Mutations in an antibody Fv against DNA distortion polypeptide 3

The target is DNA distortion polypeptide 3, a modulator of plasmid transfer from Enterobacterales.

Target sequence (residues cited without a prefix): MKYLVKEFINEKYTKAVNILKDNLKEHYHVFYCVRLSEILFPASEYGTEQFFSDFEKINSISLPVLVFDLKEGVPVIVISLDDVSYCDVLDEMDIDFMKCDSLAELLTSDKLDALFKD

Starting Fv (H: for heavy, L: for light, each numbered sequentially): VH: QVQLVQSGGGLVQPGGSLRVSCAASGFTLSRFFMDWVRQAPGKGFEWVGRSGFSLDNYTTEYAASVRGRFTISRHTSEDLLYLELNTVKTEDTAVYFCARIGLSKSGAFFSGFYLDIWGQGTMVTVSS VL: DIQMTQSPSSVSASVGDRVIITCRASQGISNYLAWYQQKPGRAPRLLIYDRSKLASGVPSRFSGRGSGTEFTLTINSLQPEDFATYYCQQFYSGSLTFGGGTKVEIK

Predicted complex (target, then binder):
């Protein structure tokens, strides 16, 4: 066997993803383990030290759960079951953030209410 | 002050291999997306391929006409860009240019893969 | 692939003339168009990007216009150093394509 499967996603995140997929409006999509540089690019001047530093910052960040708006083509909210160090970047880009202490919060949070089906 | 300096090239037989090199003066090559573009004698330009920069792990992309035959790579310690031409055909005869990609943005989205700085060109002749 | 058709293929002009070069795309490319100047035996030089923005050091006698599928490069009051071949290039797609070129020759 040339390759082995890693334990990519744990049971709690699997459940979180499934709860979101079952409740989100049609045009929202759930992504797991997306690097921030896959969805953002620095706005600083290309070719400068600032650009390189900004890219390095976003390239070092892996988002646990991302809700993406497929209709508008933009990220909407990041959901983590753990503490994170990148809330400043999310705030700058008007990407919402939710630390979820229990899976039940996914269904009761005001932050997600507007994104859910009726 | 900012320029690209190329080397390599020359005559190669059909089916043979050749390498063209590109170096920067006045900027750090590994920090830029880079393209290879070719111009056949008396003709216009054809895009050959692209290398991403260091933080993009130098991800490569190729035109269909050369995919599987040409390889774009970087020499990290010497900060060089390479184009390796393999299994060459007579239609590969051209002047090969390395070029630095310029990027711009449009509204909230980035745009652009225009070529803001070009190397001097390297002639590759494929002949029996 | 997006095809770029350039016209005329050549033009004979005198110093001081106004020269207009047309570039047509096979599909809409918004404003993602660049223009290059190439003299014989020399590397190309970027003149214009994003349809109408002059590259650094490019004289103001060069201007670009257009949108969607049809674009023009205008050289107002042609100078001796402007005798060259001019190419358009789309960058709407990551797979870049170029026009066939327009040679501007002395009359």
């Amino acid at each position: 066997m040339k390759y082995l499967v890693k334990e990519f996603i744990n049971e709690k995140y699997t459940k979180a993803v499934n709860i979101l997929k079952d409740n989100l409006k049609e045009h929202y999509h759930v992504f797991y383990c997306v690097r921030l540089s896959e969805i953002l690019f620095p706005a600083s001047e290309y070719g400068t030290e600032q650009f390189f530093s900004d890219f390095e910052k976003i390239n070092s960040i892996s988002l646990p759960v991302l809700v993406f708006d497929l209709k508008e083509g933009v990220p909407v909210i990041v959901i983590s079951l753990d503490d994170v160090s990148y809330c400043d970047v999310l705030d700058e880009m008007d990407i919402d953030f939710m630390k979820c202490d229990s899976l039940a919060e996914l269904l009761t949070s005001d932050k997600l209410d507007a994104l859910f089906k009726d | 002050q900012v320029q690209l300096v190329q080397s390599g090239g020359g005559l190669v037989q059909p089916g043979g291999s050749l390498r063209v090199s590109c170096a920067a003066s006045g900027f750090t090559l590994s920090r830029f997306f880079m393209d290879w573009v070719r111009q056949a004698p008396g003709k216009g330009f054809e895009w050959v391929g692209r290398s991403g920069f260091s933080l993009d792990n130098y991800t490569t992309e190729y035109a269909a006409s050369v995919r599987g035959r040409f390889t774009i790579s970087r020499h990290t310690s010497e900060d060089l860009l390479y184009l390796e031409l393999n299994t060459v055909k007579t239609e590969d005869t051209a002047v090969y240019f390395c070029a630095r990609i310029g990027l711009s943005k449009s509204g909230a989205f980035f745009s652009g893969f225009y070529l803001d700085i070009w190397g001097q060109g390297t002639m590759v002749t494929v002949s029996s | 692939d997006i095809q770029m058709t350039q016209s005329p293929s050549s033009v004979s002009a005198s110093v001081g003339d106004r020269v207009i070069i047309t570039c047509r795309a096979s599909q809409g490319i918004s404003n993602y168009l660049a223009w290059y100047q190439q003299k014989p035996g020399r590397a190309p030089r970027l003149l214009i990007y994003d349809r109408s923005k002059l590259a650094s050091g490019v004289p103001s006698r060069f201007s670009g216009r257009g949108s969607g599928t049809e674009f023009t490069l205008t050289i107002n009051s042609l100078q001796p150093e402007d005798f060259a071949t001019y190419y358009c290039q789309q960058f709407y797609s990551g797979s870049l394509t170029f026009g066939g070129g327009t040679k501007v020759e002395i009359k």

All structures and outcomes here are predictions from a structural model, unverified by experiment.

1. H:F33R + H:F53L + H:L55I alters CDR-H1 and CDR-H2 of the starting design, which is the first reference and has no reliably modelled position on the target. Of the two, the better predicted binder is the reference. The mutant's placement is also uncertain, so contacts cannot explain the difference.

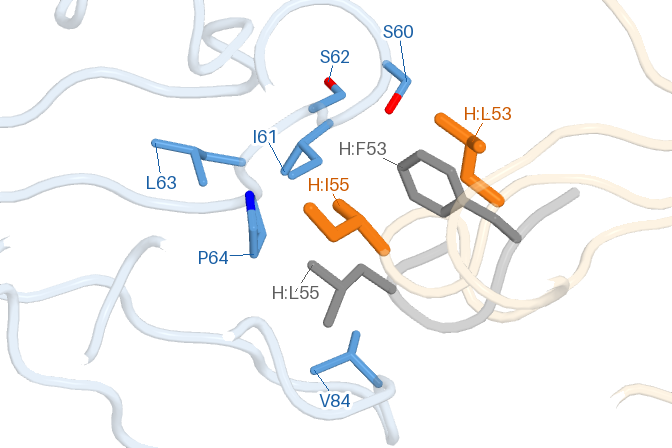
H:L55I and H:F53L near target Ser60 to Pro64 and Val84, with the old binder laid onto the new pose, old side chains gray, new ones orange and target residues blue. These views use one predicted model apiece and draw its polar contacts as dashes; the text counts only contacts that most of the models share.

2. H:R31W + H:L103V + H:K105E removes positive charges from CDR-H1 and CDR-H3 and shortens a leucine, none with known partners. I'd call it a predicted loser for binding. The Fv still finds no definite site, leaving the cause open.

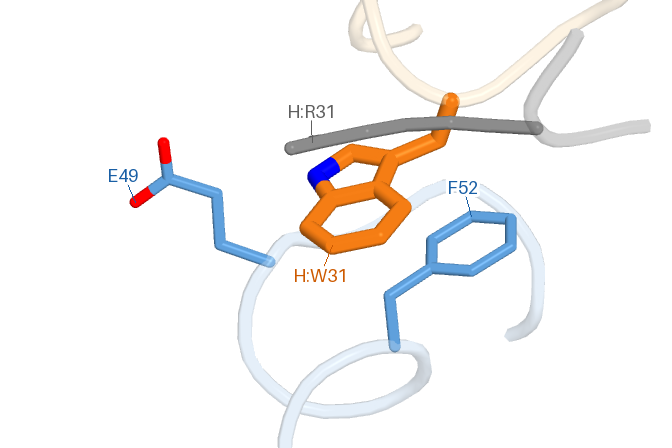
H:R31W with target Glu49 and Phe52.

3. H:L55A + H:A108P trims a CDR-H2 side chain and puts proline into CDR-H3, again with no established contacts to go on. This form is expected to perform worse than the reference. Its docking remains unresolved.

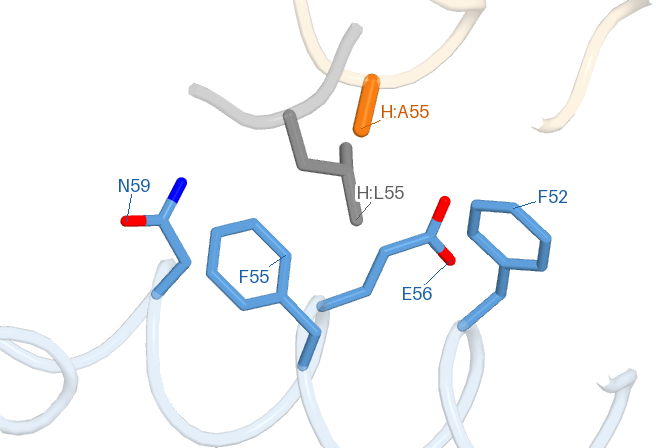
H:L55A with target Phe52, Phe55, Glu56 and Asn59.

4. H:R31Y + H:D56L + H:A108P replaces charged residues in CDR-H1 and CDR-H2 of the same unplaced reference and repeats the proline. The mutant is by far the better predicted binder and becomes the reference. A defined complex emerges: H:Tyr31 lies against Thr48, Glu49 and Phe52, H:Leu56 meets Phe55, and H:Pro108 has no consistent partner. Ring and aliphatic surfaces plausibly suit the target's helical phenylalanines better than charges do, though no mutation is tested alone.

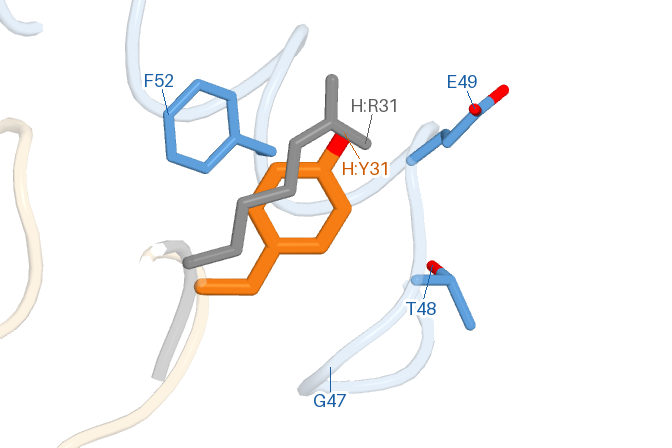
H:R31Y with target Gly47, Thr48, Glu49 and Phe52.

5. H:I101Q + H:F110W changes CDR-H3, where H:Ile101 grazes Tyr46 and H:Phe110 rests against Phe41 and Pro42. I'd call it a loss in predicted binding. The glutamine still only grazes Tyr46, while the tryptophan keeps Phe41 and trades Pro42 for Phe55. The larger ring may fit awkwardly, or the polar glutamine may support the loop less well.

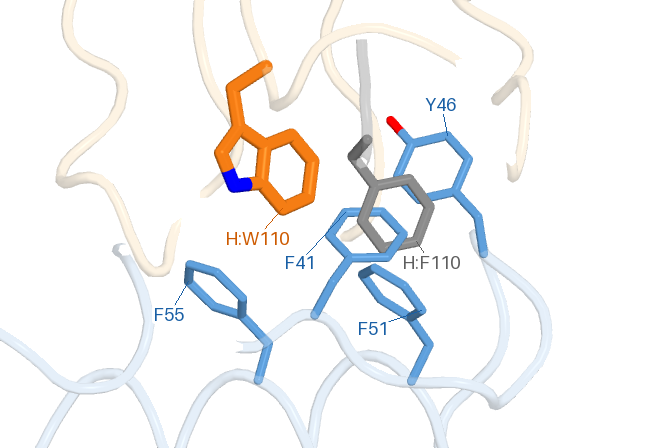
H:F110W with target Phe41, Tyr46, Phe51 and Phe55, the old binder laid onto the new pose.

6. H:Y31L + H:F53W + H:L55Y replaces the tyrosine lying against Thr48, Glu49 and Phe52, along with H:Phe53, which touches Phe51 and Phe55. H:Leu55 contacts Phe52, Phe55 and Glu56, and its backbone hydrogen-bonds to Asn59. This form is predicted to perform far worse than the reference. The defined complex disappears, possibly because CDR-H1 loses a ring while CDR-H2 gains too much bulk against the helix.

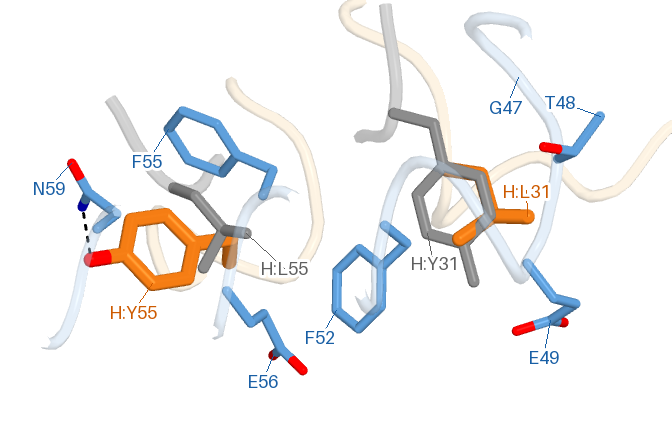
H:Y31L and H:L55Y with target Gly47 to Glu49, Phe52, Phe55, Glu56 and Asn59.

7. H:F53M + H:K105E removes the ring touching Phe51 and Phe55 and a lysine that hydrogen-bonds to the backbone of Ala43. Of the two designs, the reference is the better predicted binder. The methionine retains only Phe55, and the glutamate finds no lasting partner. H:Tyr31 gains Gly47, but H:Leu103 loses Phe41. Methionine probably covers less aromatic surface, and glutamate cannot donate the lysine's hydrogen bond.

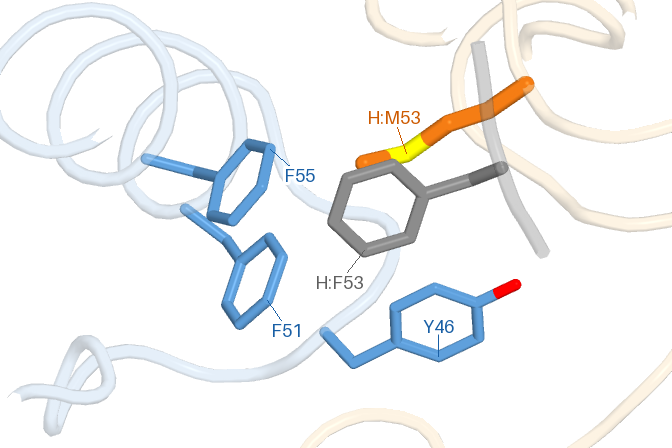
H:F53M with target Tyr46, Phe51 and Phe55.

8. H:F32Y + H:S54T adds a hydroxyl to H:Phe32, which sits against Tyr46 and Gly47, and a methyl to H:Ser54, which brushes Phe52. I'd call it a heavy loser in predicted binding. The mutant cannot be placed reliably. That such small additions do this suggests little spare room at one or both positions.

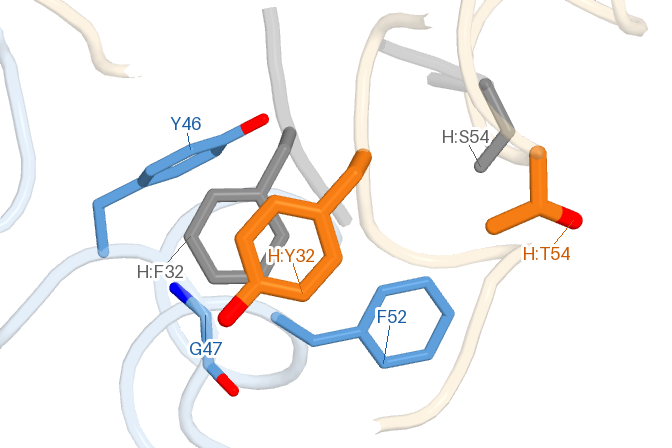
H:F32Y and H:S54T with target Tyr46, Gly47 and Phe52.

9. H:S30R + H:L103I changes a CDR-H1 serine skimming Phe52 and a CDR-H3 leucine lying against Phe41 and Tyr46. This form is expected to perform about on a par with the reference, which stays. Both new residues keep the old contacts. H:30 seems peripheral, and isoleucine presumably offers the target's rings much the same surface as leucine.

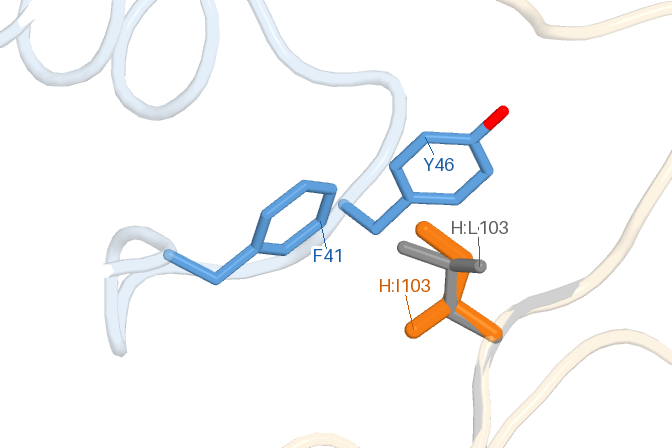
H:L103I with target Phe41 and Tyr46.

10. H:F53L + H:K105Q again replaces the ring against Phe51 and Phe55 and the lysine bonded to Ala43. The reference is much the better predicted binder. No dependable complex remains. Leucine may be a poor substitute among aromatic rings, but the lysine is lost here too, as in mutant 7, so the effects cannot be separated.

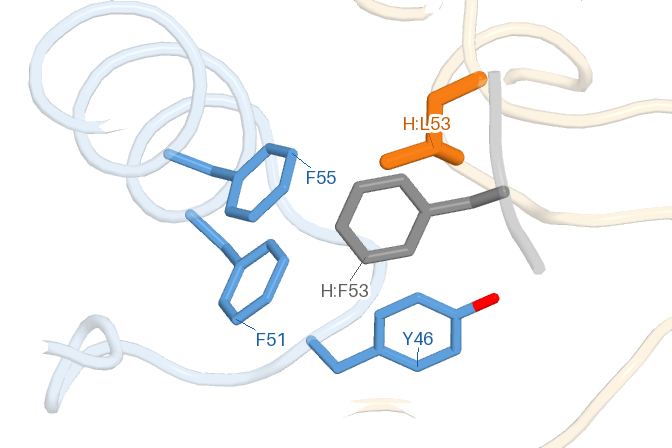
H:F53L with target Tyr46, Phe51 and Phe55.

11. H:S54G + H:L55A + H:F109S shrinks the serine brushing Phe52, the leucine against Phe52, Phe55 and Glu56, and a CDR-H3 phenylalanine with no regular partner. I'd call it a predicted winner, and it becomes the reference. The glycine and alanine keep their predecessors' contacts, including the backbone bond to Asn59, and H:Ser109 grazes Phe41. H:Tyr31 gains Gly47 and the H:Ile101 backbone hydrogen-bonds to Tyr46, although H:Leu103 loses Phe41. Smaller side chains may let the loops settle closer. H:L55A also appears in the losing mutant 3, so any benefit probably depends on context.

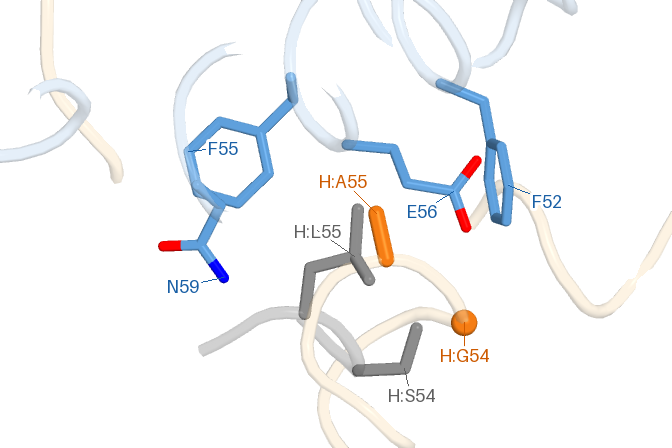
H:L55A and H:S54G with target Phe52, Phe55, Glu56 and Asn59.

12. H:A55W + H:L56M + H:L103W replaces the alanine against the helix, the leucine on Phe55 and the leucine on Tyr46. This form is predicted to perform far worse than the reference. H:Trp55 keeps the alanine's neighbours but not the Asn59 bond, H:Met56 shifts to Arg35, and H:Trp103 spans Phe41, Tyr46 and Phe51. H:Tyr58 picks up Phe55, but H:Phe53 loses Phe51 and Phe55, and H:Phe110 loses Phe55 too. The added bulk appears to pry these rings off the target.

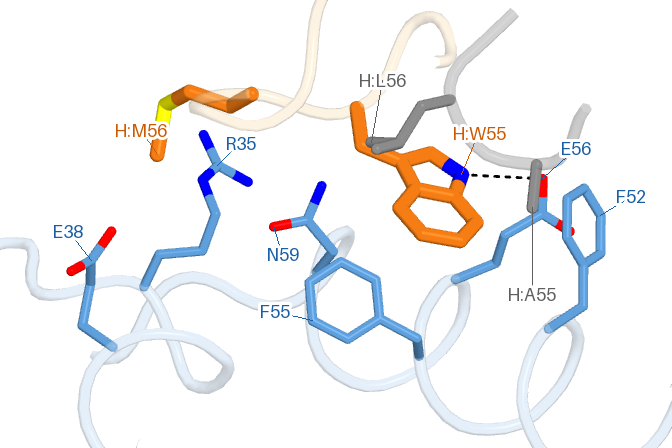
H:A55W and H:L56M with target Arg35, Glu38, Phe52, Phe55, Glu56 and Asn59, the old binder laid onto the new pose.

13. H:F113L + H:L115I changes CDR-H3 residues that have no persistent contact with the target. Of the two designs, the better predicted binder is the mutant, which becomes the reference. Neither new residue engages the target, but H:Leu103 regains Phe41. The effect is probably indirect, through the shape of the loop.

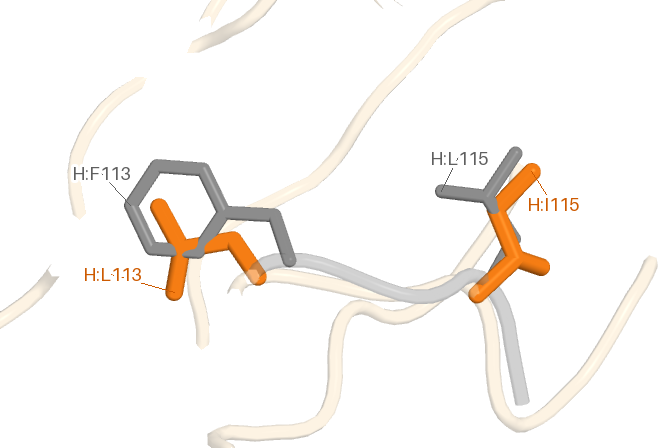
H:F113L and H:L115I, with no target residue near enough to draw.

14. H:F32L + H:F53I + H:I101W replaces the ring against Tyr46 and Gly47, the ring against Phe51, Phe52 and Phe55, and the isoleucine whose backbone bonds to Tyr46. I'd call it a large loss in predicted binding. The Fv no longer has a credible placement. Removing central rings while enlarging H:101 plausibly spoils the fit to both loop and helix.

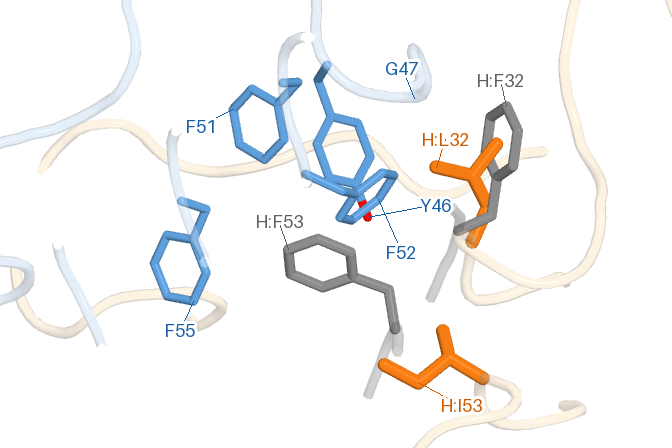
H:F32L and H:F53I with target Tyr46, Gly47, Phe51, Phe52 and Phe55.

The best design is mutant 13, which has a confidently modelled interface and is predicted to bind far better than the start. It carries H:R31Y + H:S54G + H:L55A + H:D56L + H:A108P + H:F109S + H:F113L + H:L115I.

Final sequence: VH: QVQLVQSGGGLVQPGGSLRVSCAASGFTLSYFFMDWVRQAPGKGFEWVGRSGFGALNYTTEYAASVRGRFTISRHTSEDLLYLELNTVKTEDTAVYFCARIGLSKSGPSFSGLYIDIWGQGTMVTVSS VL: DIQMTQSPSSVSASVGDRVIITCRASQGISNYLAWYQQKPGRAPRLLIYDRSKLASGVPSRFSGRGSGTEFTLTINSLQPEDFATYYCQQFYSGSLTFGGGTKVEIK

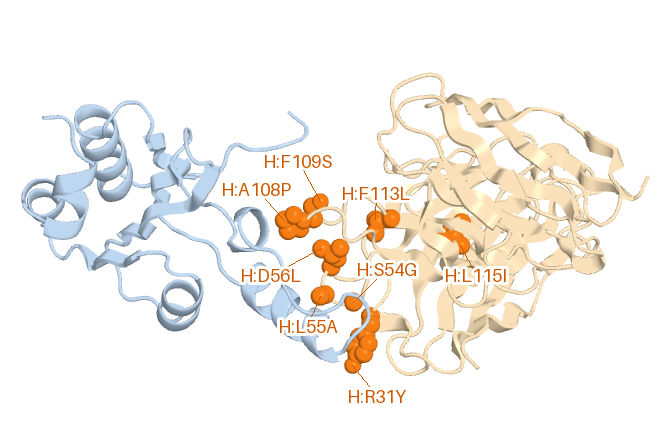
The final complex, with the target pale blue, the binder pale orange and side chains that differ from the start as orange spheres.

The predictions favor a close, largely hydrophobic fit to the target's aromatic patch. On the helix, Phe51, Phe52 and Phe55 are met by phenylalanines at H:53 and H:110, leucine at H:56 and alanine at H:55, with glycine alongside at H:54. Tyrosine at H:31 bridges Gly47 to Phe52. In the target's loop, Tyr46 takes phenylalanines at H:32 and H:33 and backbone hydrogen bonds from H:33 and H:101. Leucine or isoleucine suits H:103, between Tyr46 and Phe41, and H:Pro108 and H:Phe110 also end up against Phe41.

The predictions disfavor replacing H:Phe32, H:Phe53 or H:Lys105, placing large rings at H:55, H:101 or H:103, and enlarging H:54 or H:110. Because the mutations come in groups, these cautions are inferred from combinations and remain untested singly.